A leucine on one helix of the target, an anti-sigma factor antagonist from Armatimonadota, stood out in the binding site: the starting nanobody met it with side chains from both its framework and CDR3. Beside it lay a glycine, which leaves the target's backbone open to approach.

Target sequence: MNAAQLTVNNRPTDKGALIEAVGEVDLTTVGQLREPVLEAVNNGSKSAVIVDLSRVDFIDSAGLALLVEARKRLAPDARPLHILLTPGRQPERVLRLGRFDTIMNLAYDFADIA

Starting nanobody: QVQLVESGGGPVEAGGSLRLSCAASGRTFSSYPTAWFRQAPGKEREFLSVLFPLPDYTSIADSVKGRFTMSRDPAKITVYLQMNGLKPEDTAVYYCAALDLRSVPSYDWESPPTDWGQGTQVTVSS

Here is the predicted structure of the unmutated complex.
């Protein structure tokens, strides 16, 4: 039974592929995020991938593993990975604790993504 | 709550090495991210490193990168902090903490876990 706790939309932008998530990312929901993220990683030749977690309430290790995998796949082509966050929410706190800012780009407003 | 016990500290000469241990009871420890912190006299607590058991990922603070490394034993019940090239400024009490991702403390450490253990003292002489 799918908990239906995560909604994911993806669309192209002039800054790269944008994957927007709302809800919780955990072992039971991460598959819904994984598919569009990996599609953007695998199908873009030079564009950035932007994962919008600003409306995500919770991310666990399964979600973090997906972000690390995406980063590893983008690195050979020097394609940026941007993570949109809301300050003080759980995903931002977890990513800062893990020093994910040292391997991917954390942003707080889409307008600030280069 | 996971009960953690730090060990392996002690006096060491500058340039030396120590390996700190963080041990816990119970199965829930093996699934929690584990972090190391230190606090020198009169200073704020400083984040050093974190290990996520999945995706088996570690991150080390810039201030100690290249000198400190984190690891886990094969049984995943003990986490280590290997400290090489120790300097007098590394003198501090070292703490480990298991992190509940739903309750992750602020990155700026304004609200650290209230049930930290006693820590293990590292004293580096010149």
């Amino acid at each position: 039974m799918n908990a239906a706790q995560l909604t994911v939309n993806n669309r192209p932008t002039d800054k790269g592929a944008l994957i927007e998530a709302v809800g919780e990312v955990d072992l039971t929901t991460v598959g819904q995020l994984r598919e569009p993220v990996l599609e953007a990683v695998n199908n873009g030749s030079k564009s950035a991938v932007i994962v919008d977690l600003s409306r995500v309430d919770f991310i666990d290790s399964a979600g973090l593993a997906l972000l690390v995998e995406a980063r590893k796949r983008l690195a050979p082509d020097a394609r940026p990975l941007h993570i949109l966050l809301t300050p003080g929410r759980q995903p931002e706190r977890v990513l800062r604790l893990g020093r994910f800012d040292t391997i991917m780009n954390l942003a707080y407003d889409f307008a600030d993504i280069a | 709550q996971v009960q953690l016990v730090e060990s392996g500290g002690g006096p060491v000469e500058a340039g030396g090495s120590l390996r700190l241990s963080c041990a816990a009871s119970g199965r829930t420890f093996s699934s929690y991210p584990t972090a190391w912190f230190r606090q020198a006299p009169g200073k704020e607590r400083e984040f050093l490193s974190v290990l996520f058991p999945l995706p088996d990922y570690t991150s080390i603070a810039d201030s100690v990168k290249g000198r400190f490394t984190m690891s886990r034993d094969p049984a995943k019940i003990t986490v280590y902090l290997q400290m090489n090239g120790l300097k007098p400024e590394d003198t501090a009490v070292y703490y480990c903490a298991a992190l509940d991702l739903r309750s992750v403390p602020s990155y700026d450490w304004e609200s650290p876990p209230t049930d930290w253990g006693q820590g293990t003292q590292v004293t580096v002489s010149s």

Every effect described here comes from a computed assessment of a predicted structure, and neither was measured. Numbering runs sequentially along each chain, not by an antibody scheme. All substitutions were in the nanobody, each mutant being made from the parent, the best design so far.

Initially, CDR2 lay across the target's S61 to V68 helix and its G98 to I103 stretch. CDR3 covered the target's leucine, L97, and extended to F58 and E24.

The first mutant combined V to S at position 50, L to F at position 99 and L to K at position 101, and ranked far worse. In the parent, V50 touched the target's G98, L99 met L97, and L101 lay against F58, D60 and V94. The mutant could not be placed reliably, so its contacts are unknown, though adding polarity to a largely nonpolar surface may have been costly.

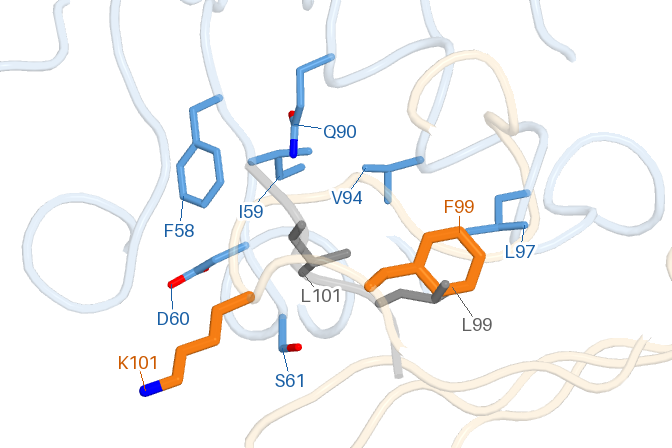
L to K at position 101 and L to F at position 99, overlaid on the parent's pose, with old side chains gray, new ones orange and target residues, including F58, V94 and L97, blue. Here and below, any dashes link polar atoms that lie close in one sampled model; the text goes by what most predictions agree on, which may be fewer bonds.

Changing L to V at position 54, P to Y at position 55 and R to N at position 102 was predicted to weaken binding. Y55 gained a hydrogen bond to the target's E69, but position 54 lost its backbone bond to S61. Neutral N102 still touched the target's F58 without replacing arginine's salt bridge to E24. The losses plausibly outweighed the gain.

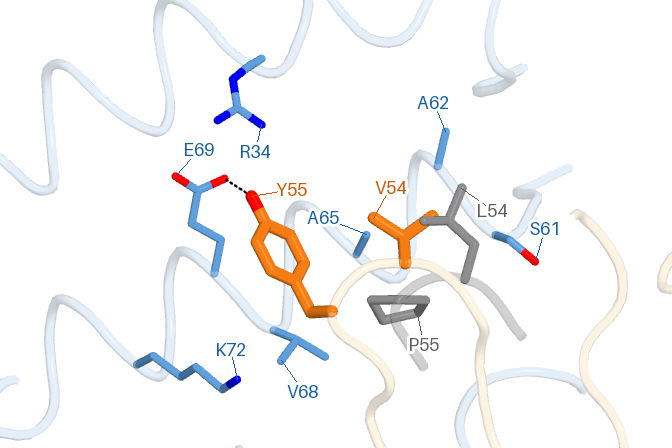
P to Y at position 55 and L to V at position 54, near target S61, A65 and E69.

A mutant with L to Q at position 54, L to W at position 99 and R to D at position 102 ranked much worse. No dependable model of the complex emerged. Judging from the parent, aspartate would put a negative charge near the target's E24, where arginine had supplied a complementary positive one.

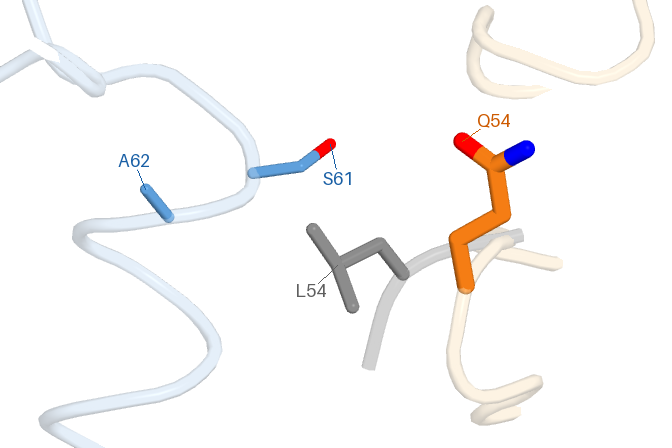
L to Q at position 54, overlaid on the parent's pose beside target S61 and A62.

Within CDR2, L to A at position 54, P to A at position 55 and Y to W at position 57 were together predicted to strengthen binding. The alanines stayed against the target's S61 and A65, although the S61 hydrogen bond and V68 contact disappeared. Like tyrosine, W57 bonded to the target's G98 backbone and rested on F100 and I103, while the nanobody's F52 now reached F100 too. The larger ring may cover this hydrophobic patch better, but its contribution was not isolated. This mutant became the parent.

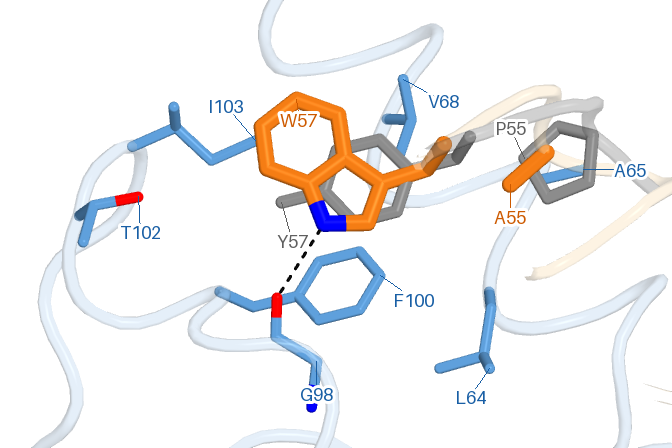
Y to W at position 57 and P to A at position 55, with target A65, G98, F100 and I103.

Next came S to N at position 31 and Y to T at position 107, which ranked better. In CDR1, N31 formed a backbone hydrogen bond to the target's S61, which serine had only grazed. In CDR3, T107 kept the contact with target R96 and added R93. Elsewhere, the nanobody's A55 reached V68 and its W109 bonded to the L97 backbone, suggesting a closer overall fit. Both substitutions were carried forward.

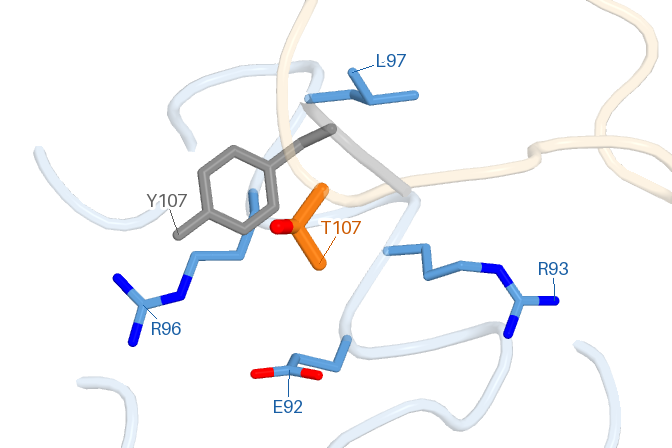
Y to T at position 107, beside target R93 and R96.

The combination of P to Y at position 33, L to Y at position 101 and W to A at position 109 ranked worse than this new parent. Y33 reached the target's L97, and Y101 added S61 to leucine's contacts. However, A109 lost both the packing and the hydrogen bond at L97, and the nanobody's N31 lost its bond. The added contacts apparently did not compensate.

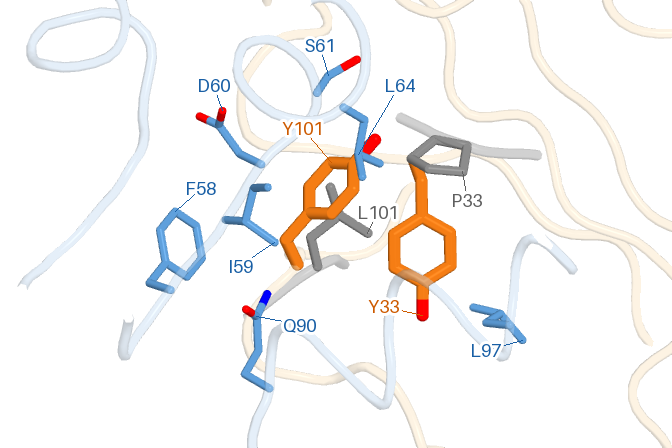
L to Y at position 101 and P to Y at position 33, with target F58, S61 and L97.

Predicted binding weakened sharply with L to Q at position 101, D to I at position 108 and W to L at position 109. Q101 made hydrogen bonds to the target's S61 but left V94, and neither I108 nor L109 held a steady contact. Burying a polar group costs its interactions with water, so new hydrogen bonds need not repay lost hydrophobic packing.

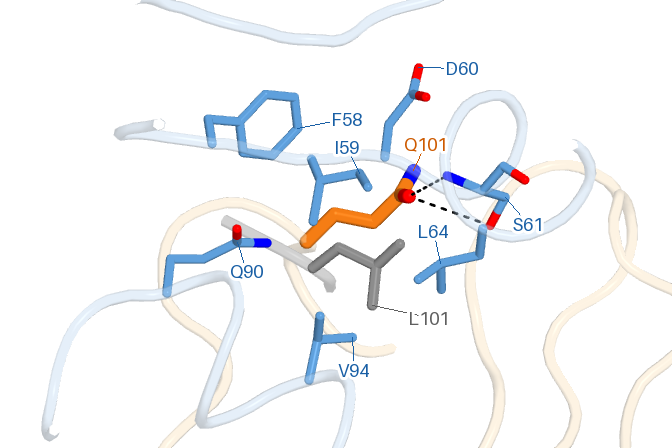
L to Q at position 101, among target F58, S61 and V94.

Pairing S to N at position 59 with L to H at position 101 also ranked far worse. N59 stayed on the target's R99 and added a bond to the L97 backbone, while the nanobody's W109 lost its own. H101, like glutamine, exchanged target V94 for hydrogen bonds to S61, again suggesting that this spot suits a nonpolar side chain.

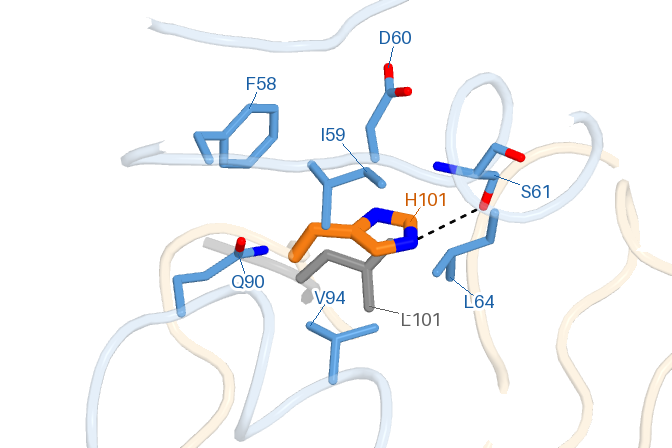
L to H at position 101, among target F58, S61 and V94.

Substituting A to M at position 54, L to G at position 101 and T to V at position 107 was predicted to weaken binding greatly. M54 added the target's A62, but G101 merely brushed F58 and Q90, and V107 let go of R93 and R96. The nanobody shifted, and its V104 and W109 lost hydrogen bonds. Removing the leucine side chain may have unseated CDR3.

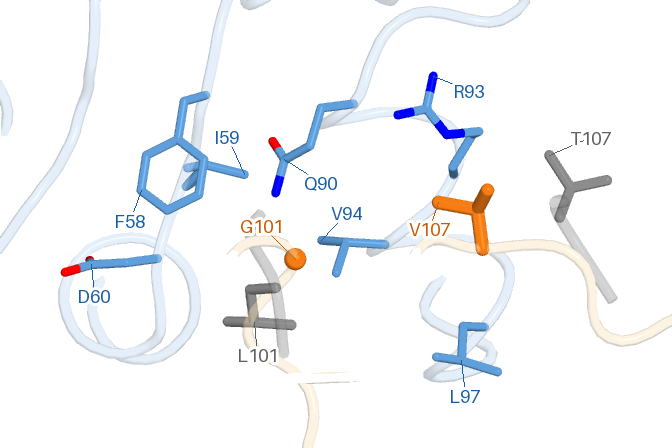
L to G at position 101 and T to V at position 107, with target F58, R93 and V94.

With N to S at position 31, S to T at position 106 and W to P at position 109, the design ranked worse. Position 31 gave up its bond to the target's S61, and position 106 remained peripheral. Proline, lacking tryptophan's broad ring and hydrogen bond donor, scarcely reached the target's L97.

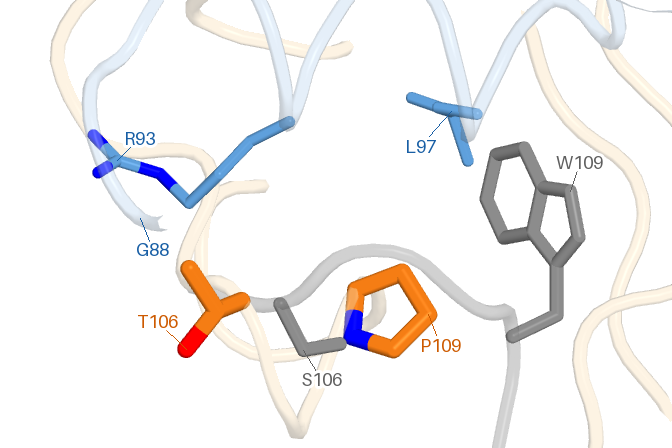
S to T at position 106 and W to P at position 109, near target R93 and L97.

Introducing F to W at position 52 and A to W at position 54 gave a much worse ranking. W52 kept the target's L64, G98 and F100 and added V94, while W54 stayed on S61. Only the hydrogen bond from the nanobody's N31 was lost, so the contacts explain little of the drop. Crowding is one possibility.

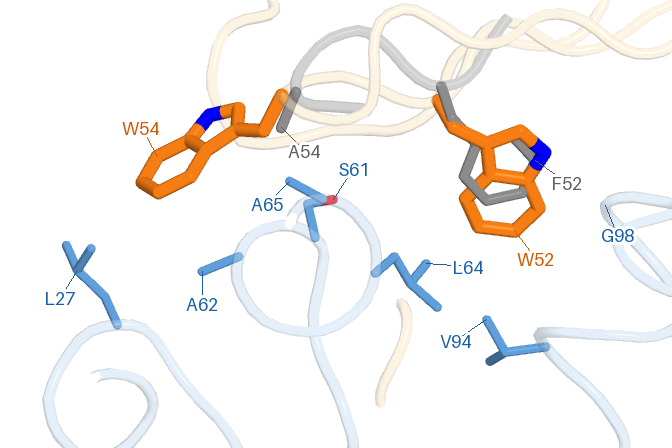
F to W at position 52 and A to W at position 54, with target S61, L64 and V94.

Weaker binding was predicted for A to P at position 54 together with A to P at position 55. The prolines touched the same target residues as the alanines, S61, A65 and V68, but the nanobody's N31 lost its bond to S61. Consecutive prolines restrict the backbone and may have kept CDR2 from settling.

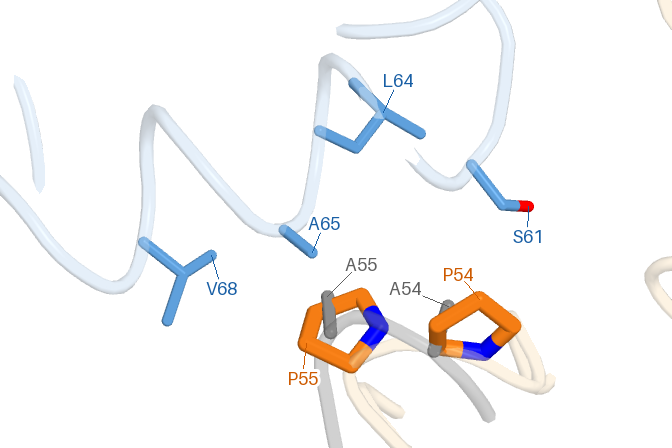
A to P at positions 54 and 55, along target S61, A65 and V68.

A mutant carrying F to Y at position 52, T to Y at position 107 and W to L at position 109 ranked worse. Y52 retained phenylalanine's contacts and bonded to the target's V94 backbone. Yet Y107 did not hold target R93 or R96, and L109 came away from L97, so losses in CDR3 may have outweighed any gain in CDR2.

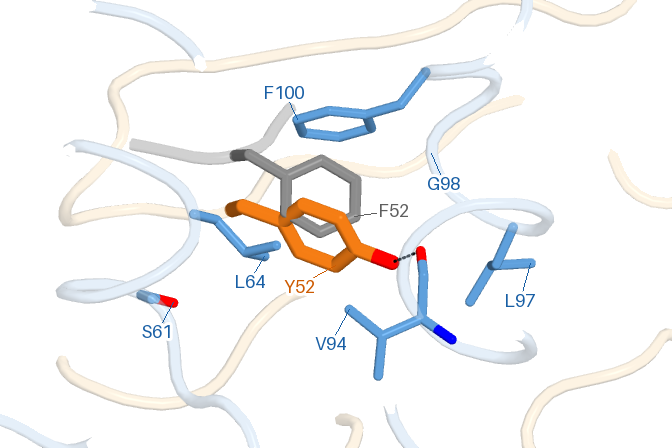
F to Y at position 52, surrounded by target L64, V94, G98 and F100.

Together, P to I at position 33, L to Y at position 101 and R to G at position 102 were predicted to weaken binding. I33 met the target's L97, and Y101 spread onto S61 and L64. Glycine, however, removed the salt bridge to target E24 and most of position 102's contact with F58, a plausible source of the decline.

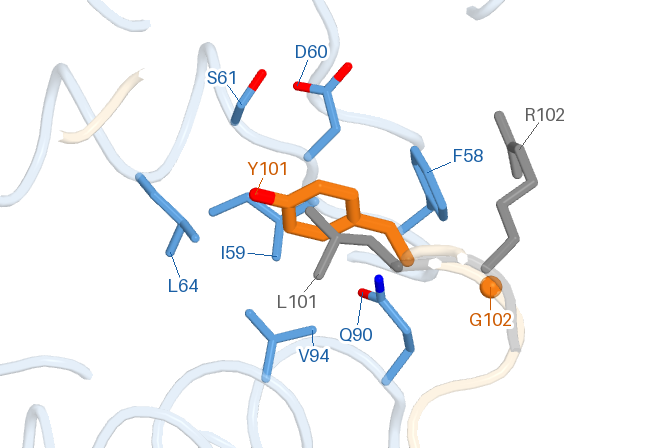
L to Y at position 101 and R to G at position 102, near target F58, S61 and L64.

In CDR3, S to R at position 103, P to T at position 105 and S to D at position 111 ranked better. Positions 103 and 111 had no stable target contact before or after, and position 105 still only skimmed the target's R93. The contacts do not explain the gain, though altered loop shape or charge might. This mutant became the parent.

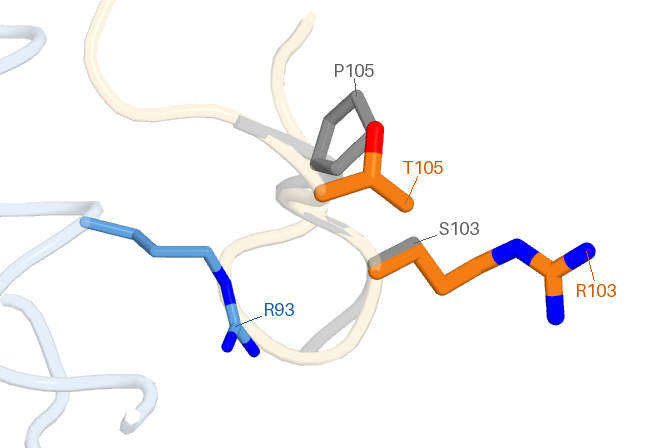
P to T at position 105 and S to R at position 103, with target R93.

Combining W to P at position 109 with P to N at position 112 weakened predicted binding markedly. P109 touched the target's L97 but could not donate a hydrogen bond to its backbone, and the nanobody's T107 lost R93. Position 112 made no steady contact in either form, so any effect there was probably indirect.

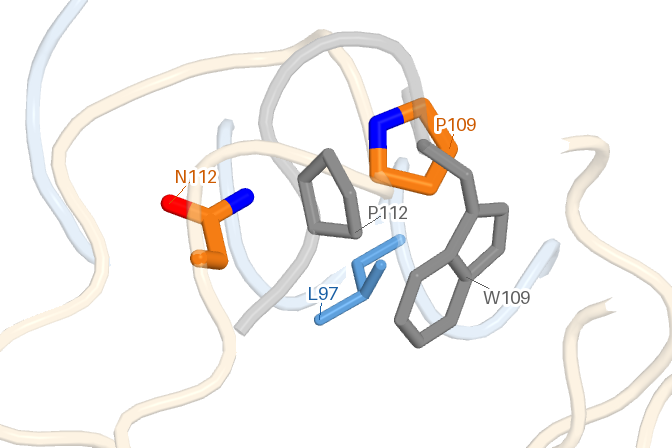
W to P at position 109 and P to N at position 112, with target L97.

The pair F to W at position 52 and W to M at position 57 ranked far worse. W52 again added the target's V94. M57 kept target F100 and I103 and reached V68, but lost the bond to the G98 backbone. Methionine's lack of a side-chain donor, excess bulk at position 52, or both could be responsible.

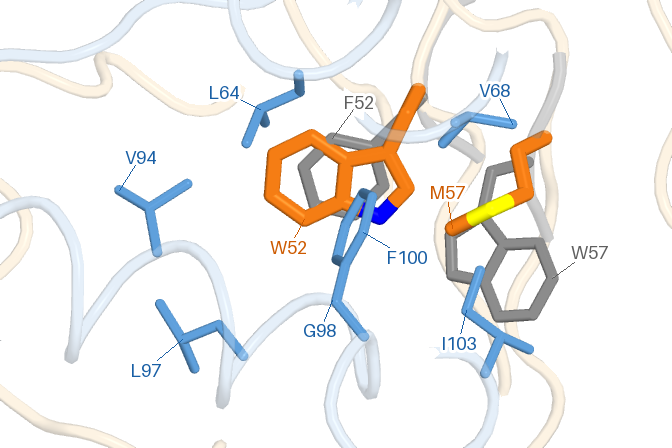
F to W at position 52 and W to M at position 57, with target L64, G98, F100 and I103.

The best design overall carried N31, A54, A55, W57, R103, T105, T107 and D111. It ranked far better than the starting nanobody, and its interface was predicted with confidence.

Its sequence: QVQLVESGGGPVEAGGSLRLSCAASGRTFSNYPTAWFRQAPGKEREFLSVLFPAADWTSIADSVKGRFTMSRDPAKITVYLQMNGLKPEDTAVYYCAALDLRRVTSTDWEDPPTDWGQGTQVTVSS

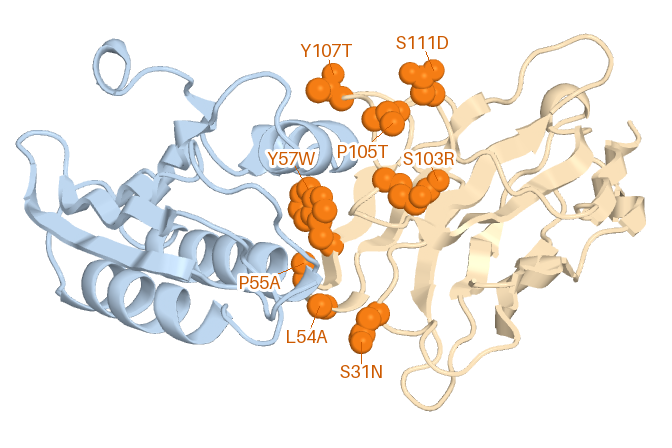
The whole complex, with the target pale blue, the nanobody pale orange and side chains that differ from the start as orange spheres.

Against this target, the predictions favored hydrophobic packing combined with hydrogen bonds to the exposed backbone at L97 and G98. The nanobody's W109 and W57 each supplied both. Phenylalanine suited position 52, against target L64 and F100, and leucine suited position 101, between F58 and V94. Arginine at position 102 complemented the target's E24. Small side chains at positions 54, 55 and 107, and asparagine at position 31, accompanied better rankings.

The predictions disfavored mutants that replaced W109, removed the positive charge at position 102, enlarged position 52, or put a polar residue, tyrosine or glycine at position 101, even when new contacts appeared. Because substitutions always came in groups, these preferences are inferences, best supported at positions 101 and 109, where many different mutants pointed the same way.